# Shaping a minibinder for an ArsR family regulator

The target is an ArsR family transcriptional regulator from unclassified Betaproteobacteria, and the sequence used may cover just one domain of it. The binding site is a largely hydrophobic stretch of helices and adjoining loops, with a few charged residues. Every structure and outcome here is a computer prediction, and none has been measured in a laboratory.

Target sequence: MSFTSTQSSDAAAQLAGWSAHEIESTAALLAALAHPLRLTIVRLLADGERSASDICKATWSSQPNISRHLGVLQNRKVILARKEASRIFYSLRDPKLRTLVAQD

Starting binder, 93 residues: SEEEIDELIERIVQDFAKMMLEVQLKAMAGAFENEEDLEEDFEKLYKKLKKKVKKEMKELGLSREQIEQIDEMMEKFFKAMLEELLEDFEEDQ

Folding the sequences together gives this model.
């Protein structure tokens, strides 16, 4: 019974349906939006799907730098990548982010 | 209920994202002279959010343990976001 109580304490660290791992992942996601270039990328994608080349042009940033930040956003579940032929297109994963990052 | 707590947590996450957007847009517009101004503004927004969440937790009748868990979660979010904001502000100044 004591192990079950210990697991209940671990499950109680799950606040409702949120595990400690999910809370930490969410903190990392929120921190990802704190970078000005990543915030700019997310705002561009709120208007629609874009290629890395389009993002580079819109931000006046190098392709390696943009690719690095897209990787961070993708790993933190902020954006999705879709392959079409030899090109990769990025979009917001959660439509709710579109509203929250839009100015006015 | 568990569904109501899940919905509260989702609203908290959305409110943090909104706080981040507000502070970052101000920073890009040159609203903060130094890191202390940015930190103070983010802390003010966080205090407002804590008041709102405390009220909602009271309305839901959360246990003391659940309240402590939500407070701890919010502190984790706040610290992670503030650290990133200050790093970016310092580099761009």
């Amino acid at each position: 019974m004591s192990f079950t109580s210990t697991q209940s304490s671990d499950a109680a660290a799950q606040l409702a349906g949120w595990s400690a791992h999910e809370i930490e992942s969410t903190a990392a996601l929120l921190a990802a939006l704190a970078h000005p270039l990543r915030l700019t990328i997310v705002r561009l994608l709120a208007d629609g799907e874009r290629s890395a080349s389009d993002i580079c042009k819109a931000t006046w940033s190098s392709q390696p730098n943009i690719s690095r930040h897209l990787g961070v956003l993708q790993n933190r579940k902020v954006i999705l990548a879709r392959k079409e032929a030899s090109r990769i297109f990025y979009s917001l994963r959660d439509p709710k982010l579109r509203t929250l990052v839009a100015q006015d | 209920s568990e569904e109501e707590i899940d919905e509260l947590i989702e609203r908290i996450v959305q409110d943090f994202a909104k706080m981040m957007l507000e502070v970052q847009l101000k920073a890009m517009a040159g609203a903060f002279e130094n890191e202390e101004d940015l930190e103070e503004d983010f802390e003010k927004l966080y205090k407002k959010l804590k008041k709102k969440v405390k009220k909602e937790m009271k309305e839901l009748g959360l246990s003391r343990e659940q309240i402590e868990q939500i407070d701890e979660m919010m502190e984790k979010f706040f610290k992670a976001m503030l650290e990133e904001l200050l790093e970016d502000f310092e580099e761009d100044q």

The binder meets the target with helices 1 and 3. Helix 1 runs from target L15 and W18 past T26 and L30 to A34. Helix 3 lies along target I23, A27 and L30, with salt bridges to target E24 and R38.

Each step makes replacements in the working design, the best binder so far, and is judged against it. Replacements always refer to the binder, and target residues are marked as such.

## Step 1: L21F, K76R and A80F

Problem: What happens with L21F in helix 1 and K76R and A80F in helix 3?

Solution: Predicted affinity decreases, so the starting binder stays. Originally L21 grazes target L39, K76 forms a salt bridge with target E24, and A80 rests on target A27. The variant cannot be placed reliably. Added bulk may crowd the interface, but no single replacement can be blamed.

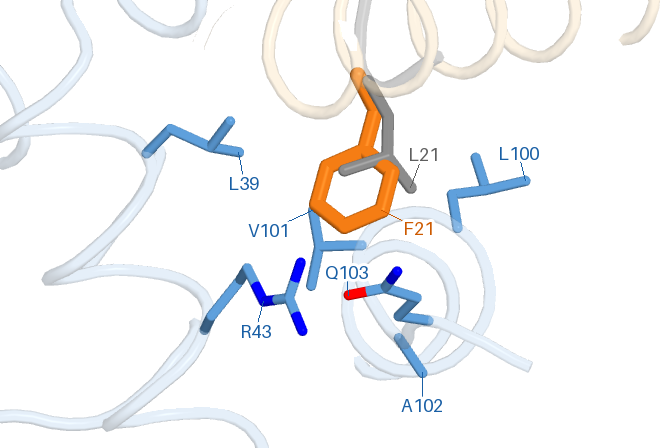
L21F laid onto the earlier pose near target L39, R43 and L100, with the old side chain gray, the new one orange and target residues blue. Dashes in these pictures mark polar contacts in a single prediction; the description keeps to bonds found in a majority of the models.

## Step 2: I9D, E10F and Q24S

Problem: How does helix 1 respond to I9D, E10F and Q24S?

Solution: The set decreases predicted affinity and is dropped. I9 had nestled against target L15 and W18, E10 had brushed W18, and Q24 had hydrogen-bonded to the backbone of target A34. No dependable pose emerges. A charge in place of hydrophobic I9 and a shorter reach at position 24 are both plausible costs.

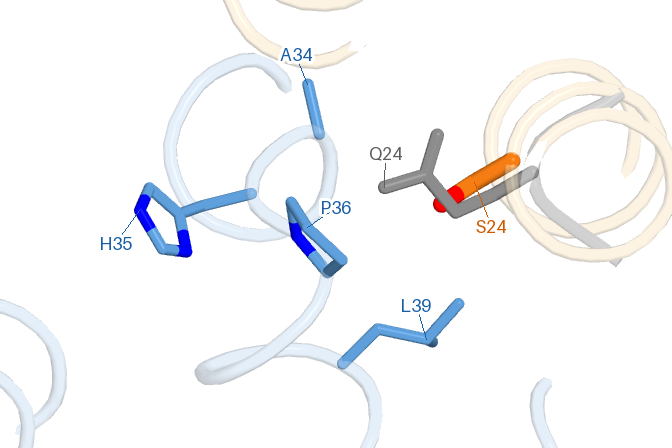
Q24S laid onto the earlier pose beside target A34, H35 and P36.

## Step 3: D88G

Problem: What does D88G, late in helix 3, do?

Solution: Predicted affinity increases sharply, and G88 enters the working design. Aspartate had hydrogen-bonded to the backbone of target H35, whereas glycine only skims H35 and P36. Elsewhere, binder E91 gains a hydrogen bond to target H35, Q24 gains one to the backbone of target L33, and M20 reaches target L39. Removing the side chain may let the binder settle more favorably.

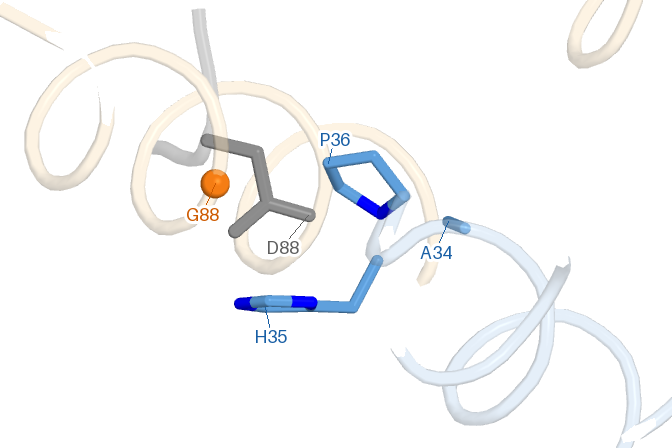
D88G beside target A34, H35 and P36.

## Step 4: D92F

Problem: How does D92F, near the end of helix 3, fare?

Solution: Predicted affinity is about the same, and D92 stays. The aspartate only grazes target P36, and phenylalanine finds no lasting partner. The position seems too peripheral to use a ring.

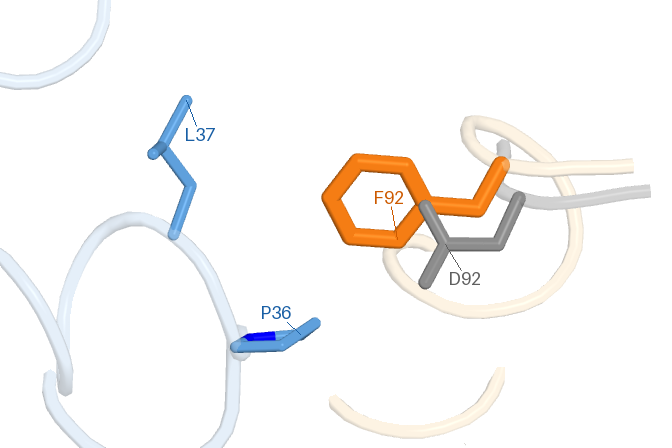
D92F near target P36 and L37.

## Step 5: Q66T

Problem: What follows from Q66T, early in helix 3?

Solution: Little changes in predicted affinity, so Q66 is retained. Glutamine leans on target L15, which the shorter threonine hardly reaches. That contact appears to contribute little.

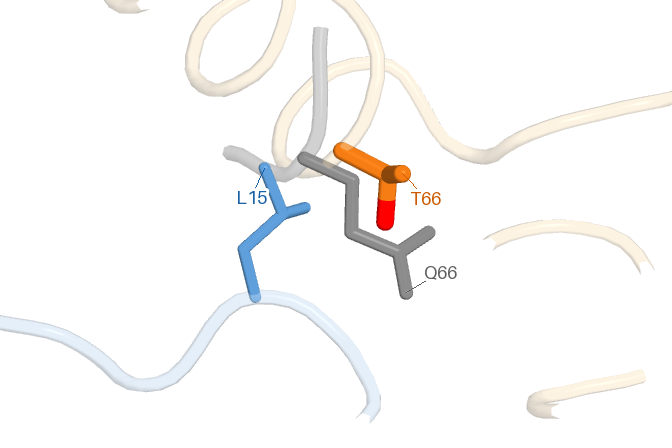
Q66T beside target L15.

## Step 6: M81I and G88A

Problem: How do M81I and G88A affect helix 3's grip?

Solution: Together they increase predicted affinity, and both are carried forward. I81 keeps methionine's contact with target L30, while A88 rests against target H35, which glycine only skimmed. Binder A80 gains contact with target A27, Q24 shifts from target P36 to A34, and M20 leaves target L39. Isoleucine is less flexible than methionine and alanine favors a helix more than glycine, so either could help.

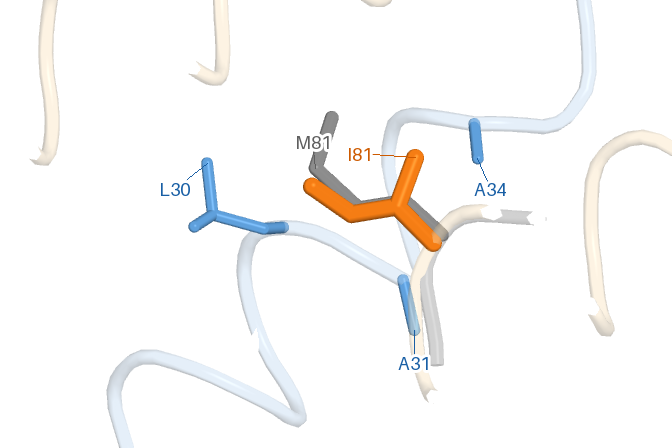
M81I beside target L30, A31 and A34.

## Step 7: D6N

Problem: What is the effect of removing a helix 1 charge with D6N?

Solution: Predicted affinity holds level, and D6 remains. A hydrogen bond to the backbone of target G17 gives way to one with target W18, apparently an even trade.

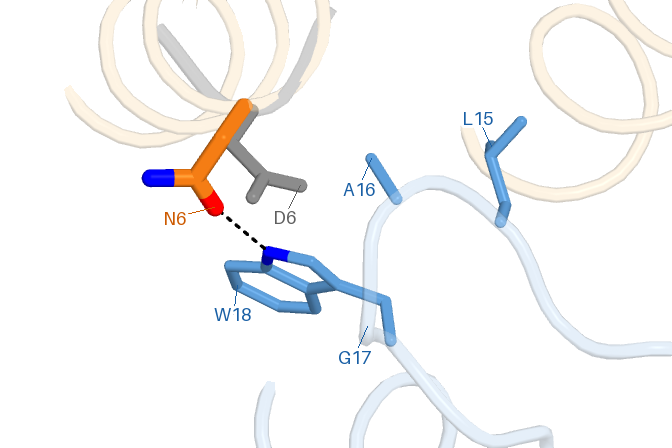
D6N near target G17 and W18.

## Step 8: L21Y, K76G and A88R

Problem: What comes of L21Y in helix 1 with K76G and A88R in helix 3?

Solution: There is a steep decrease in predicted affinity, and all are discarded. L21 had contacted target L39, K76 had paired with target E24, and A88 had sat against target H35. The variant's placement is uncertain. Crowding at 21 or 88, or a helix loosened by glycine, could each contribute.

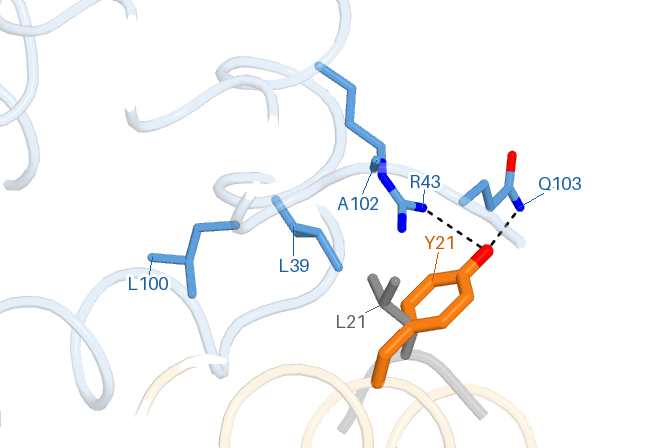
L21Y near target L39, R43 and L100.

## Step 9: E2W and Q14F

Problem: What do the aromatic replacements E2W and Q14F do in helix 1?

Solution: Predicted affinity decreases, and neither is kept. W2 touches target G17 as well as glutamate's partner A16, and F14 lies against target L100, which glutamine only brushed. Binder D6 moves its hydrogen bond from target G17 to W18. These added contacts do not explain the decline.

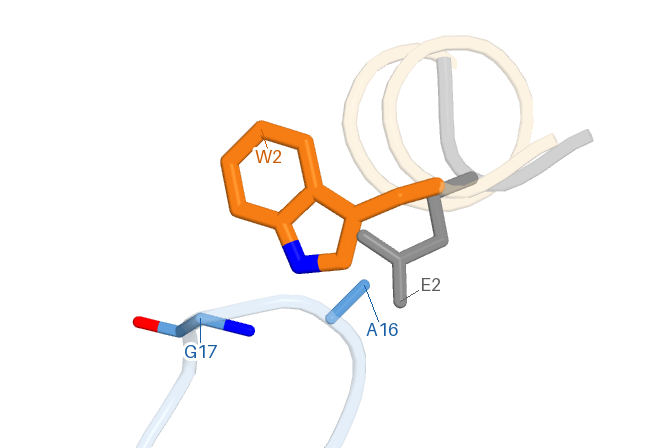
E2W beside target A16 and G17.

## Step 10: E2K and A80F

Problem: How does E2K in helix 1 combine with A80F in helix 3?

Solution: The pair decreases predicted affinity and is set aside. K2 still touches target A16, while F80 spreads beyond target A27 to E24 and A28. Binder M28 newly meets target P36, and K76 meets target A27. Again the interface gains contacts without benefit, and the effects of charge reversal and bulk cannot be separated.

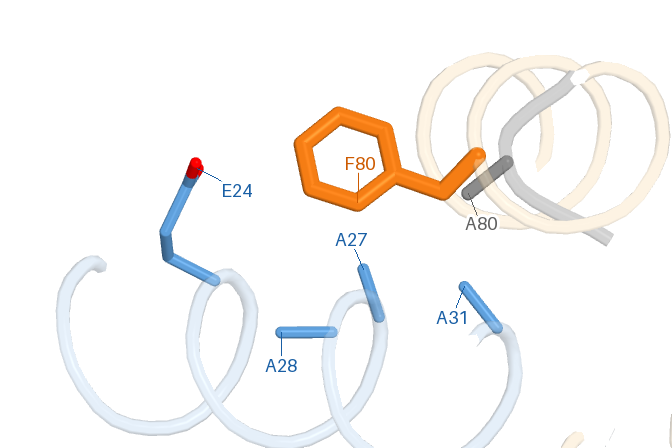
A80F beside target E24, A27 and A28.

## Step 11: E84Y

Problem: What happens when helix 3 receives E84Y alone?

Solution: Predicted affinity decreases sharply, so E84 stays. Glutamate fits against target A31 and A34 and forms a salt bridge with target R38. With tyrosine, no trustworthy pose is found. A bulky, neutral ring cannot supply that charge pairing, which probably matters here.

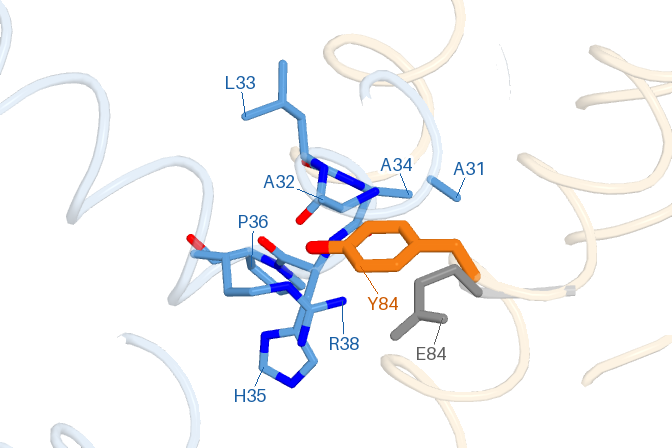
E84Y laid onto the earlier pose near target A31, A34 and R38.

## Step 12: Q66D

Problem: How does Q66D, adding a charge to helix 3, turn out?

Solution: Predicted affinity is essentially unchanged, and Q66 stays. Aspartate touches target L15 as glutamine does. Together with step 5, this suggests a position tolerant of different polar side chains.

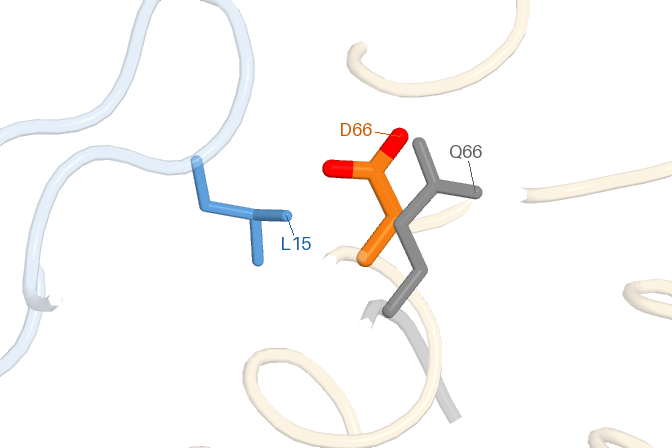
Q66D beside target L15.

## Step 13: M73Y

Problem: What does M73Y change in helix 3?

Solution: The predicted affinity stays about where it was, and M73 is kept. Tyrosine retains contact with target I23 and adds target L15, but binder I9 loses L15. Binder F77 also gains contact with target I23, and D6 bonds to target W18. Gains and losses may roughly cancel.

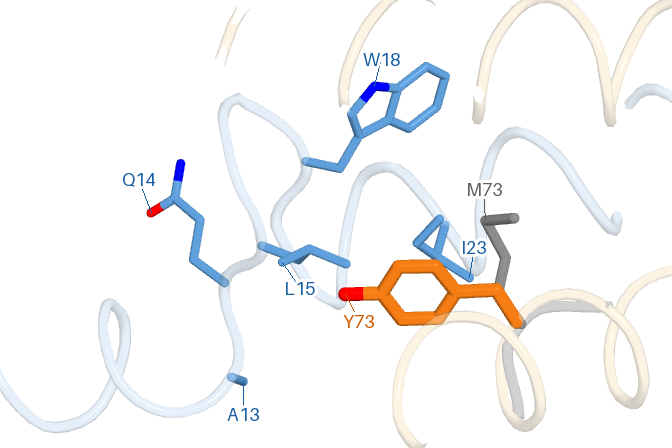
M73Y near target L15, W18 and I23.

## Step 14: F16Y

Problem: What is the result of adding a hydroxyl to helix 1 with F16Y?

Solution: No clear shift in predicted affinity follows, so F16 remains. Either ring only grazes target L30 here. Binder M20 gains contact with target L30 while L21 loses target L39, and the hydroxyl brings no evident benefit.

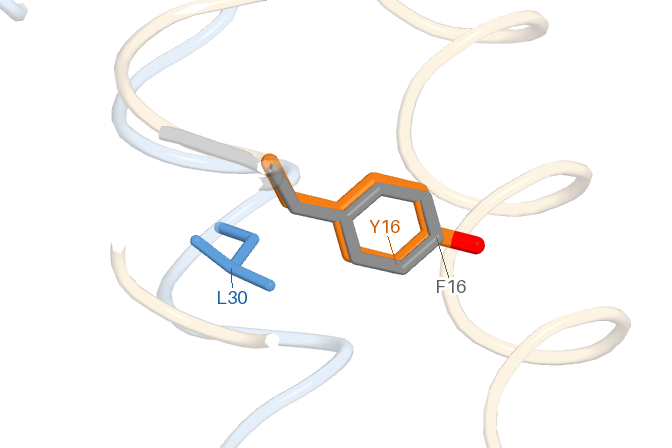
F16Y beside target L30.

## Step 15: D6N and M20I

Problem: How do D6N and M20I work together in helix 1?

Solution: Predicted affinity decreases, and the pair is dropped. N6 again swaps target G17 for W18, and I20 adds target L30 to methionine's partners L33 and A34. However, binder A17 loses target L100, Q24 slides from target A34 toward P36, and K76 loses its close fit with target E24. Since D6N alone was neutral, M20I or the combination is the likely cause.

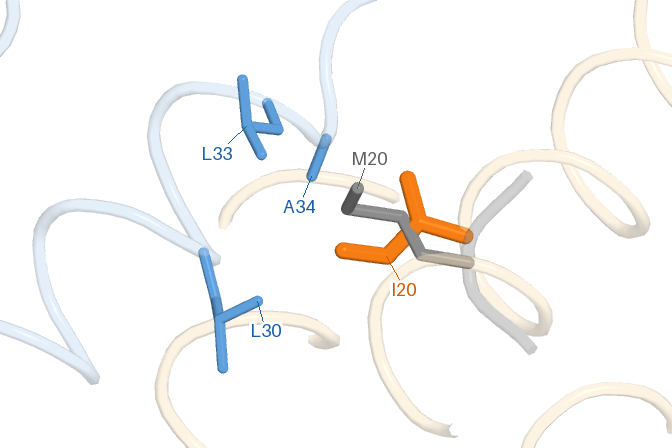
M20I beside target L30, L33 and A34.

## Step 16: A17V, M20I and K76L

Problem: What happens with A17V and M20I in helix 1 and K76L in helix 3?

Solution: Predicted affinity increases, and all three join the working design. Alanine touched target L100, but V17 also reaches target L33 and L97. I20 again spans target L30, L33 and A34. L76 gives up the salt bridge to target E24, resting against it and target A27.

Binder E10 gains a salt bridge with target K96, Q14 meets target L100 and F16 meets target L30, although D6 and Q24 lose hydrogen bonds to the backbone of target G17 and L33. Fuller hydrophobic packing may explain the gain, but no replacement is isolated. Compared with step 15, this suggests that I20's value depends on its companions.

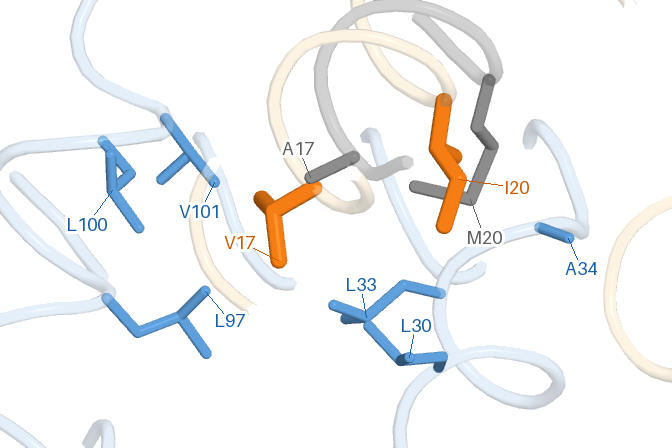
M20I and A17V near target L30, L33, L97 and L100.

## Step 17: Q24S, A80Q and E84Y

Problem: How does Q24S in helix 1 fare with A80Q and E84Y in helix 3?

Solution: A large decrease in predicted affinity rules the set out. S24 keeps contact with target P36 but loses target L39 and the hydrogen bond to A34. Q80 presses on target A27, which alanine only skimmed. Y84 trades the salt bridge with target R38 for a hydrogen bond to target R76, and binder E10 loses target K96. The result agrees with step 11, though the other replacements may contribute.

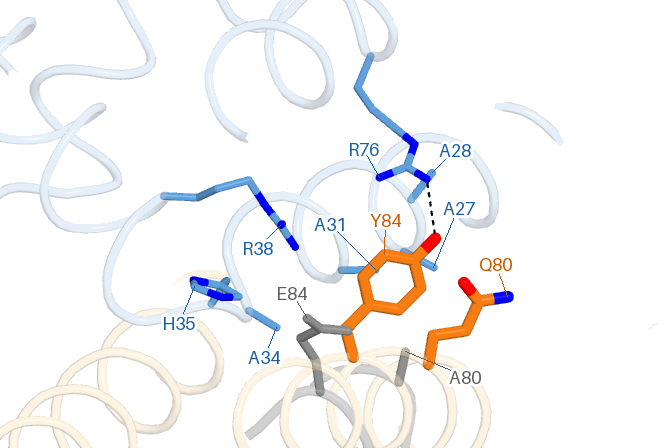
E84Y and A80Q near target A27, A31, R38 and R76.

## Step 18: I5F and I81W

Problem: What do I5F in helix 1 and I81W in helix 3 bring?

Solution: Predicted affinity decreases steeply, and both isoleucines stay. I5 had fitted against target L15 and A16, and I81 against target L30. The variant has no convincing placement, perhaps because one or both rings are too large.

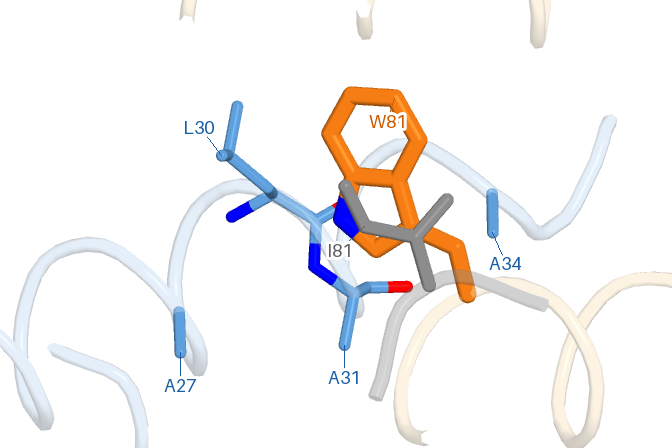
I81W near target A27, L30 and A34.

## Step 19: E10Q, R64K and L76K

Problem: What follows from E10Q in helix 1 with R64K and L76K in helix 3?

Solution: Predicted affinity is much the same, so the working design stands. Q10 loses the salt bridge to target K96, while K76 restores the one to target E24 and touches target I23. Position 64 makes no lasting contact either way. The bridges may offset each other, or neither may matter much.

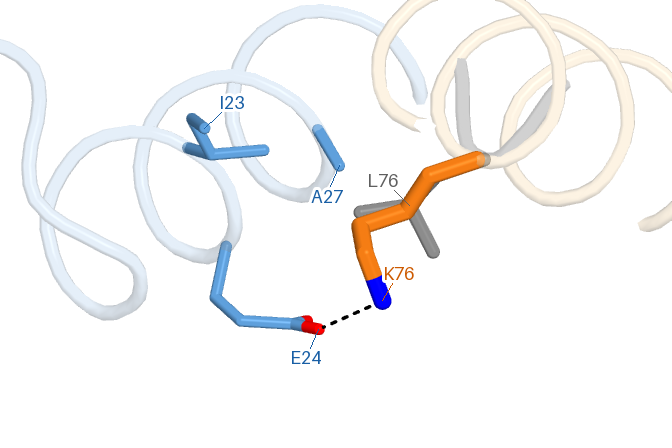
L76K beside target I23, E24 and A27.

## The final design

The best design comes from step 16 and differs from the start by A17V, M20I, K76L, M81I and D88A. Its predicted affinity is far higher than the starting binder's, and its interface is modelled with confidence.

Final binder: SEEEIDELIERIVQDFVKMILEVQLKAMAGAFENEEDLEEDFEKLYKKLKKKVKKEMKELGLSREQIEQIDEMMELFFKAILEELLEAFEEDQ

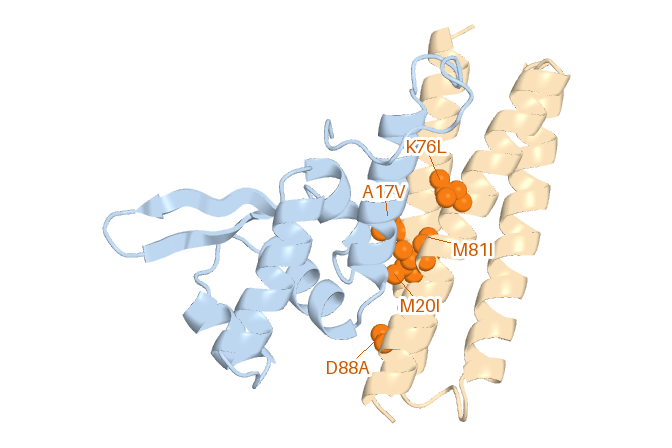
The final complex, with the target pale blue, the binder pale orange and side chains that differ from the start as orange spheres.

## What this target wants

The predictions favor a continuous, closely fitted hydrophobic face. Binder I5, I9 and I70 cover target L15. M73 and F77 meet target I23, while F16, I20, F77 and I81 surround target L30. V17 reaches target L33, L97 and L100, and L21 meets target L39. Branched aliphatic residues suit positions 17, 20 and 81, though they were only tested in combinations.

Among polar contacts, the best support is for glutamate at 84, facing target R38. The favored designs also keep Q24, bonded to the backbone of target A34, and E91, bonded to target H35. Position 88 does best with a small residue, glycine or alanine. Position 76 appears to accept leucine or lysine, and positions 6, 66 and 92 tolerate the replacements tried alone.

The predictions argue against tyrosine at 84 and aspartate at 88. Combinations that put a charge at 9, serine at 24, or larger side chains at 5, 21, 80 or 81 also lower predicted affinity, though individual blame is uncertain. Extra contacts from aromatic rings are not enough in these models: the fit of the whole face appears to count for more.